Engineer: A tryptophan at the end of a helix stands out on this target, a helix-turn-helix domain-containing protein from Pseudomonadota.

The target reads: MFRTEPVPLSRWIWKQRLDACRRDLADPRWREQGISDIAFSWGFNTAAHFSRSFREEYGVSPREWRHGVLPGARA

The starting 71-residue minibinder reads: SSAEYSAEVERVKRELMSLLKSSSDLKAVKKAFLKEQGKLVEKILSPEEFAIFMDMKKRFLSALEEAAAAQ

A model of the two together, with the target as the first chain:
């Protein structure tokens, strides 16, 4: 169990950025925007770091998350 | 301060709304929004500042949705 107390301020801020990306990736209005564009718009500097951090926090990659939330990518 | 941040967010919202009304290229408008978002969140935001920004984004996305439906 790793959430028994408030997280440090820096981790809270970083989590807010990840949560915002997660929300945008699920928003069909941003479907045509690249995953890295969304990450960069929330202050992430590299796609690789973002992807790793996202998977560590949510258990799925940003691409997996987007495909599981938006109507099928090919349809 | 939060008041200064709120004023800057409001200024950016007005500029983006003007662009949305004057442009038929919603892809370009969305890209402009992501660029302005990057500037507005470049610093670490307090919870209050983050809430101010998220409210602006919510209102802009509603306007964007209406514009897309009109095209």
């Amino acid at each position: 169990m790793f959430r028994t107390e408030p997280v440090p301020l820096s981790r809270w801020i970083w989590k807010q950025r990840l949560d915002a990306c997660r929300r945008d990736l699920a928003d069909p209005r941003w479907r045509e925007q690249g995953i890295s564009d969304i990450a960069f718009s929330w202050g992430f500097n590299t796609a690789a770091h973002f992807s790793r951090s996202f998977r560590e926090e949510y258990g799925v990659s940003p691409r997996e998350w987007r495909h599981g939330v938006l109507p099928g990518a090919r349809a | 301060s939060s008041a200064e941040y709120s004023a800057e967010v409001e200024r950016v919202k007005r500029e983006l709304m003007s662009l949305l009304k004057s442009s038929s290229d919603l892809k370009a408008v969305k890209k402009a929004f992501l660029k302005e978002q990057g500037k507005l969140v470049e610093k670490i935001l307090s919870p209050e500042e983050f809430a101010i920004f998220m409210d602006m984004k919510k209102r802009f996305l509603s306007a964007l949705e209406e514009a897309a439906a009109a095209q």

How do they meet?

Analyst: That tryptophan, the target's W42, touches the binder's second and third helices, as does its W30. Every structure and binding outcome here is computed, not measured. Each variant edits the binder and is compared with the best design so far.

Engineer: The binder's S22, in helix 1, has no steady target contact. Gain, loss or no change from S22T?

Analyst: A large predicted loss, with no reliable pose. Contacts don't explain it, though branched threonine may suit the helix less.

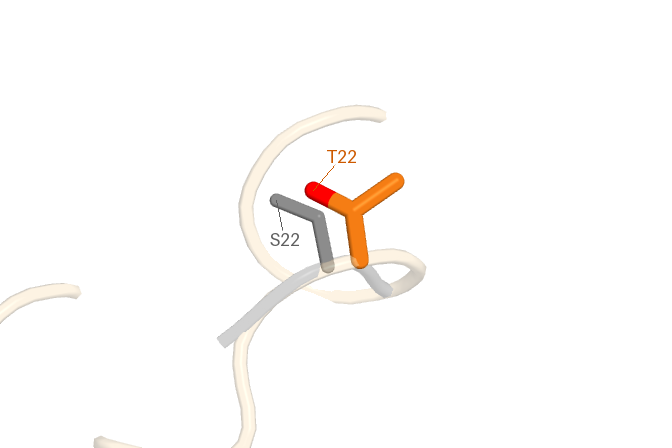
S22T on the earlier pose with no target residue nearby; close-ups show old side chains gray, new ones orange and target residues blue. These views use one predicted model apiece and draw its polar contacts as dashes; some don't hold up in repeat predictions, and the text doesn't count them.

Engineer: In helix 2, F33 rests on the target's W30, while K31 has no lasting contact. Is K31L with F33M bad news?

Analyst: Yes, predicted binding falls sharply and the placement becomes uncertain. Losing an aromatic partner for W30 may matter, but either edit could be responsible.

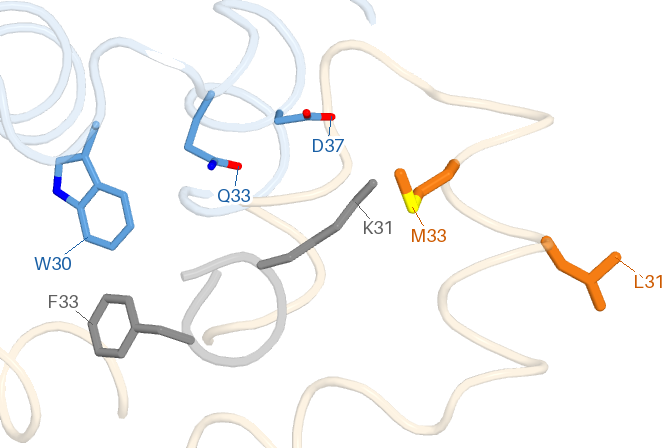
K31L and F33M on the earlier pose, with target W30, Q33 and D37.

Engineer: In helix 3, F50 touches the target's Q16 and F53 its W42. Should F50T with F53W leave binding intact?

Analyst: Expect a change, much for the worse, with no dependable pose. Threonine may cover too little, or tryptophan may crowd W42.

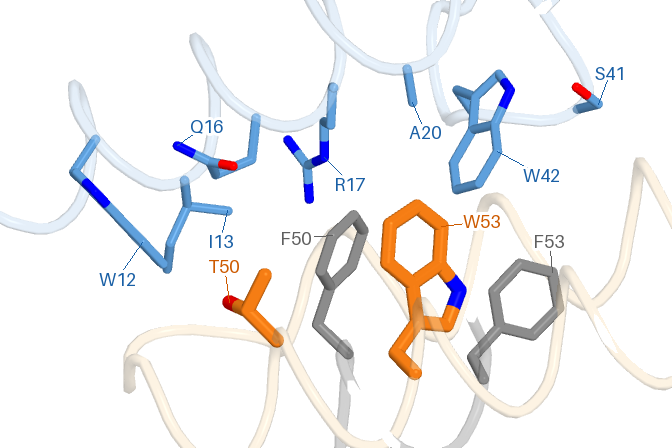
F50T and F53W, with target W12, Q16 and W42.

Engineer: V41 in helix 2 touches the target's W42, and its backbone hydrogen-bonds to R17. P47 in helix 3 meets the target's W12. Does V41E with P47L strengthen binding?

Analyst: No, predicted binding weakens and the pose is unclear. A charge beside W42 may be costly, as may replacing a rigid proline at the helix start.

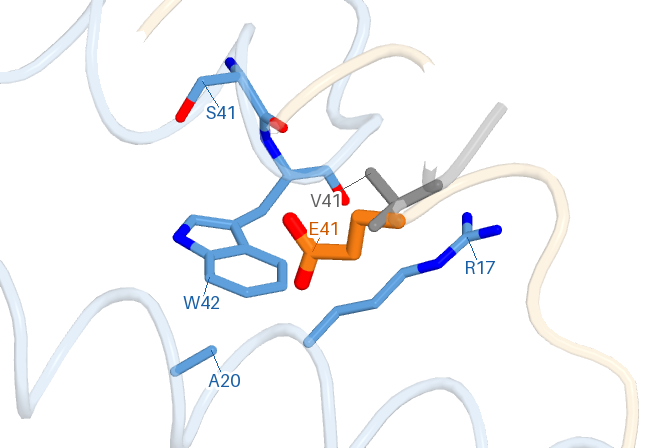
V41E on the earlier pose, with target R17 and W42.

Engineer: In helix 3, L61 lies against the target's R29 and W30, with a backbone hydrogen bond to R29, which S62 only grazes. What would you expect from L61M with S62N?

Analyst: Weaker binding, likely, and no trustworthy pose. Methionine may fit less snugly, or asparagine may destabilize the helix.

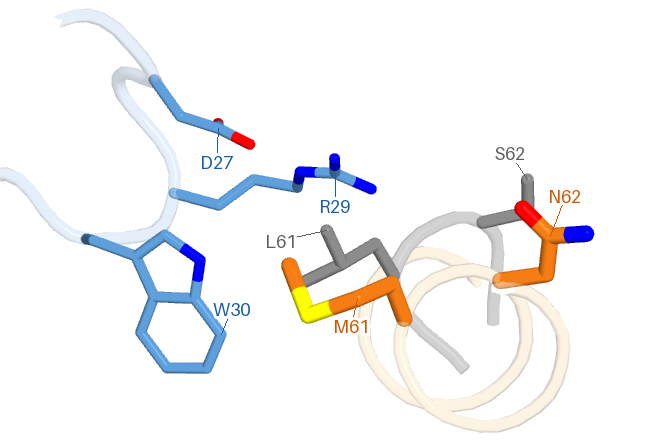
L61M and S62N, with target R29 and W30.

Engineer: M54 and K57 in helix 3 both touch the target's W42, and K57 forms a salt bridge with its D24. Gain, loss or no change from M54F with K57E?

Analyst: A large predicted loss, without a settled pose. Glutamate would repel D24, though the rigid phenylalanine could also contribute.

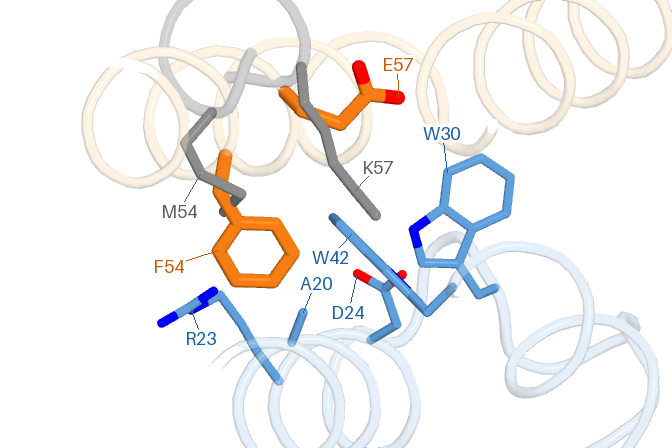
M54F and K57E on the earlier pose, with target D24 and W42.

Engineer: Q37 in helix 2 touches the target's S41 and W42, hydrogen-bonding to the serine's side chain and backbone. Is Q37M bad news?

Analyst: Yes, very bad in the prediction, which finds no clear placement. Methionine is similar in size but lacks the amide, so those hydrogen bonds probably matter.

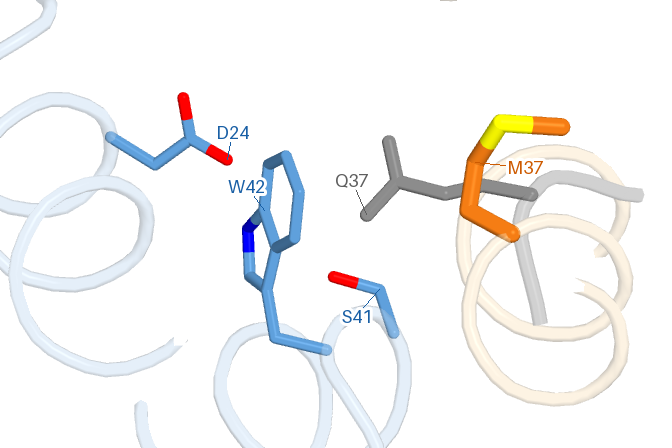
Q37M, with target S41 and W42.

Engineer: Back to M54, against the target's W42. Should M54E alone leave binding intact?

Analyst: No, modelled binding becomes far worse and the pose unreliable. Burying a carboxylate against the ring probably costs more than nearby arginines can repay.

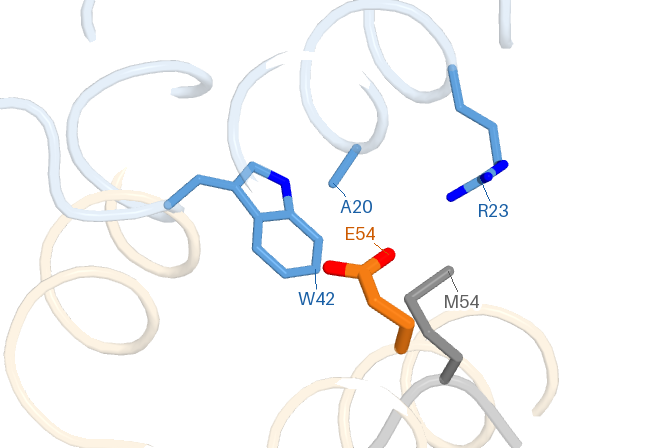
M54E on the earlier pose, with target A20, R23 and W42.

Engineer: In helix 3, F50 touches the target's Q16, and E65 forms a salt bridge with its R29. Does F50W with E65D strengthen binding?

Analyst: Yes, predicted binding is far stronger, and this becomes the best design so far. W50 reaches the target's W12, Q16, R17, A20 and W42, while D65 keeps the bridge. The larger ring plausibly fills the space between two target helices, but neither edit is assessed alone.

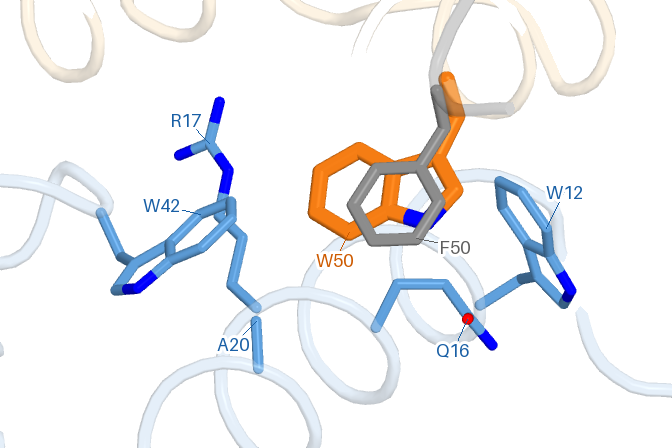
F50W, with target W12, Q16, R17, A20 and W42.

Engineer: With both carried forward, loop residue I44 touches the target's I13, and F53 its W42. What would you expect from I44F with F53Y?

Analyst: Much weaker binding, probably, with no convincing pose. Both edits add bulk, and tyrosine brings a hydroxyl that may lack a partner.

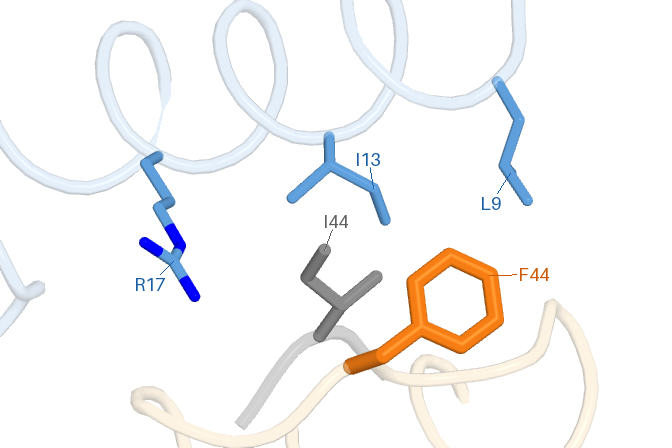
I44F on the earlier pose, with target L9, I13 and R17.

Engineer: The binder's W50 now spans the target's W12, Q16, R17, A20 and W42. Gain, loss or no change from W50N?

Analyst: A large predicted loss, leaving the pose in doubt. Small, polar asparagine presumably cannot cover that patch as an aromatic ring does.

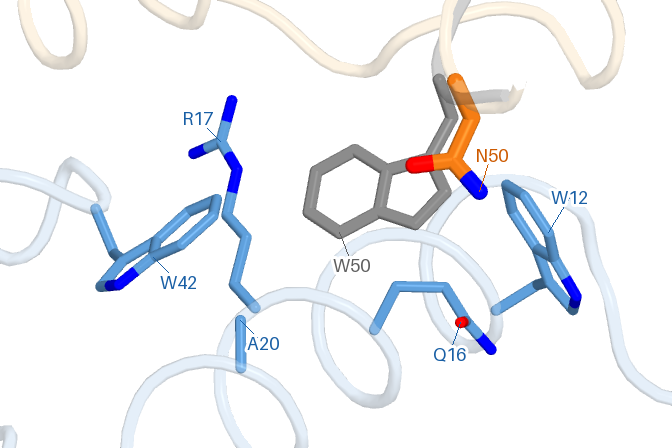
W50N on the earlier pose, with target W12, Q16, R17, A20 and W42.

Engineer: A3, early in helix 1, makes no regular target contact. Is A3E bad news?

Analyst: Neither good nor bad in the prediction, so A3 stays. E3 also makes no steady contact, and its charge probably faces solvent.

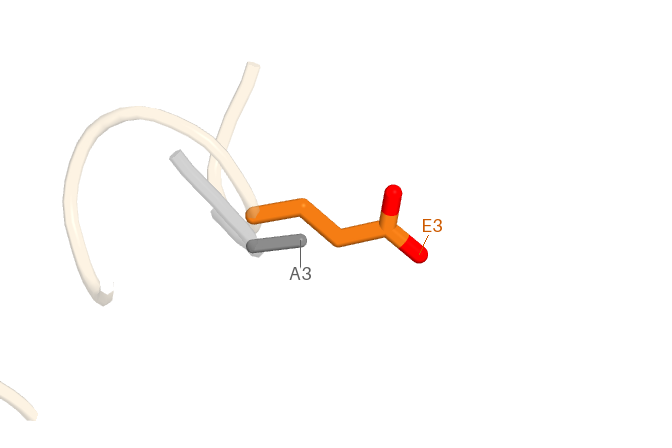
A3E, with no target residue close enough to draw.

Engineer: L61 still rests on the target's R29 and W30. Should L61W leave binding intact?

Analyst: Expect it to become much worse, with no credible pose. Given the earlier variant with methionine, this spot may favor leucine's compact, branched shape.

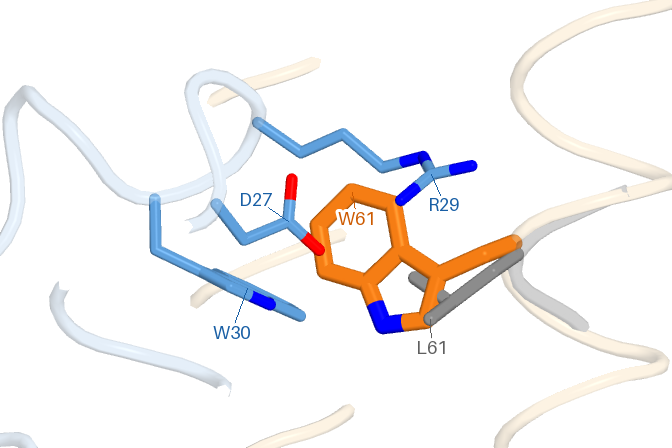
L61W on the earlier pose, with target D27, R29 and W30.

Engineer: K30 in helix 2 touches the target's W30, hydrogen-bonds to its R29 backbone and forms a salt bridge with E32. Q37 hydrogen-bonds to the target's S41 and touches W42. Does K30R with Q37N strengthen binding?

Analyst: No, predicted binding drops steeply and the placement is doubtful. Charge and amide both survive, so geometry may be the problem: asparagine is shorter, arginine bulkier.

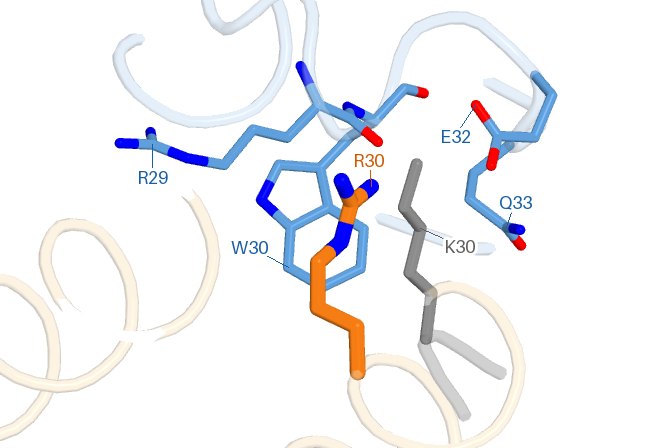
K30R on the earlier pose, with target R29, W30 and E32.

Engineer: L34 in helix 2 meets the target's W30, Q33 and S41. What would you expect from L34M?

Analyst: Roughly unchanged binding, so L34 stays. M34 keeps those contacts and adds the target's I38, while the binder's K30 loses its bridge to E32. The changes may offset each other.

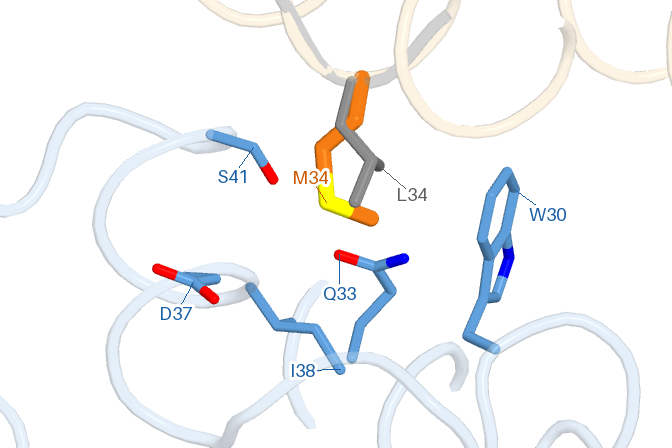
L34M, with target W30, Q33, I38 and S41.

Engineer: I44 touches the target's I13, and D65 pairs with its R29. Gain, loss or no change from I44A with D65E?

Analyst: A large predicted loss, and the binder shifts. A44 has no steady contact, E65 now touches the target's I13 and pairs with R17, and the binder's G38 loses its backbone hydrogen bond to S41. Shrinking residue 44 may remove an anchor, though the edits aren't separated.

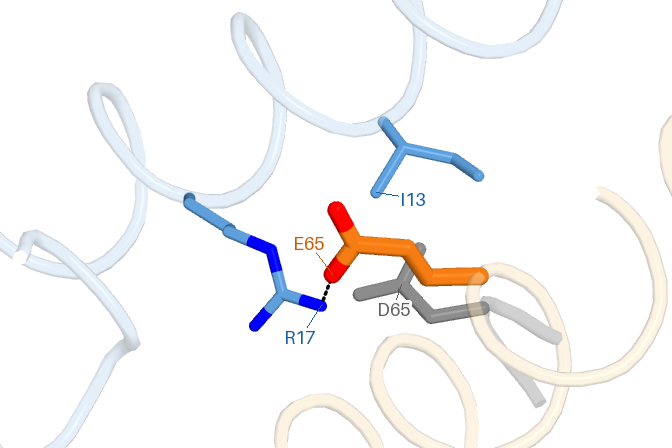
D65E with the old binder laid onto the new pose, beside target I13 and R17.

Engineer: L45, in the loop before helix 3, just brushes the target's W12 and I13. Is L45M bad news?

Analyst: No, it's good news: predicted binding improves, and the edit is kept. M45 lightly touches the target's L9 and I13. The binder's V41 gains packing against R17, while I44 loses its I13 contact and K30 its E32 bridge. A subtle resettling may help, but the contacts give no clear explanation.

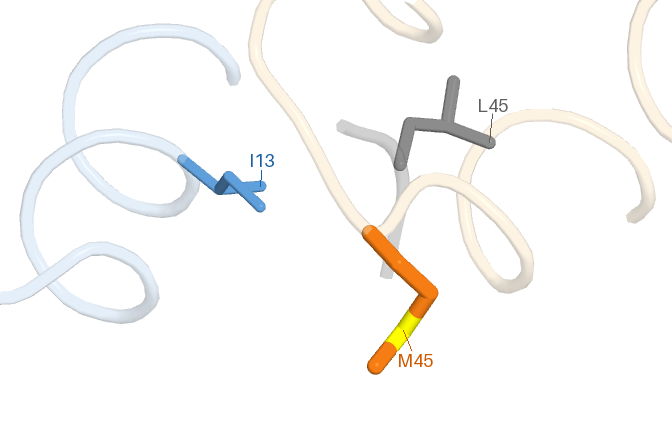
L45M, with target I13.

Engineer: Which design is best overall?

Analyst: The one carrying L45M, F50W and E65D, predicted to bind far better than the start, with a confidently modelled interface.

It reads: SSAEYSAEVERVKRELMSLLKSSSDLKAVKKAFLKEQGKLVEKIMSPEEWAIFMDMKKRFLSALDEAAAAQ

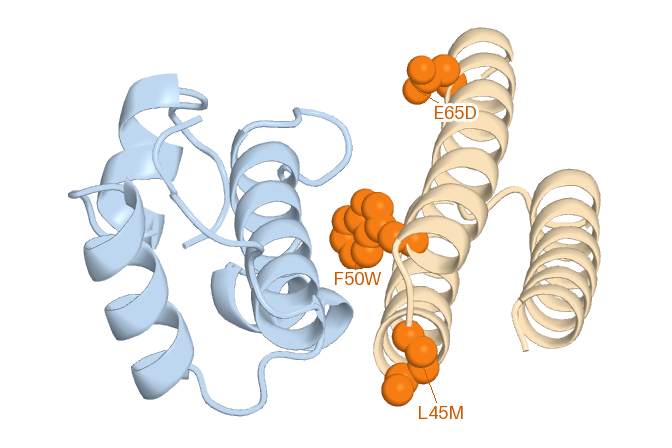
The final complex, with the target pale blue, the binder pale orange and side chains that differ from the start as orange spheres.

Engineer: What does this target want from a binder?

Analyst: The predictions favor nonpolar cover for its tryptophans. The binder's V41, F53 and M54 surround W42, its F33, L34 and L61 meet W30, and P47 touches W12. A large aromatic at binder position 50 fits best, with tryptophan spanning W12 to W42. Position 34 accepts leucine or methionine, and 45 prefers methionine to leucine.

They also favor well-placed polar partners: binder Q37 for the target's S41, K30 for the R29 backbone, K57 for D24 and an acid at 65 for R29. The bridge to E32 appears dispensable.

On single-edit evidence, they argue against a small polar residue at 50, an acid at 54, tryptophan at 61, methionine at 37 and threonine at 22. Reversing the charge at 57, resizing 44 and enlarging 53 also look risky, though those edits appear only in pairs.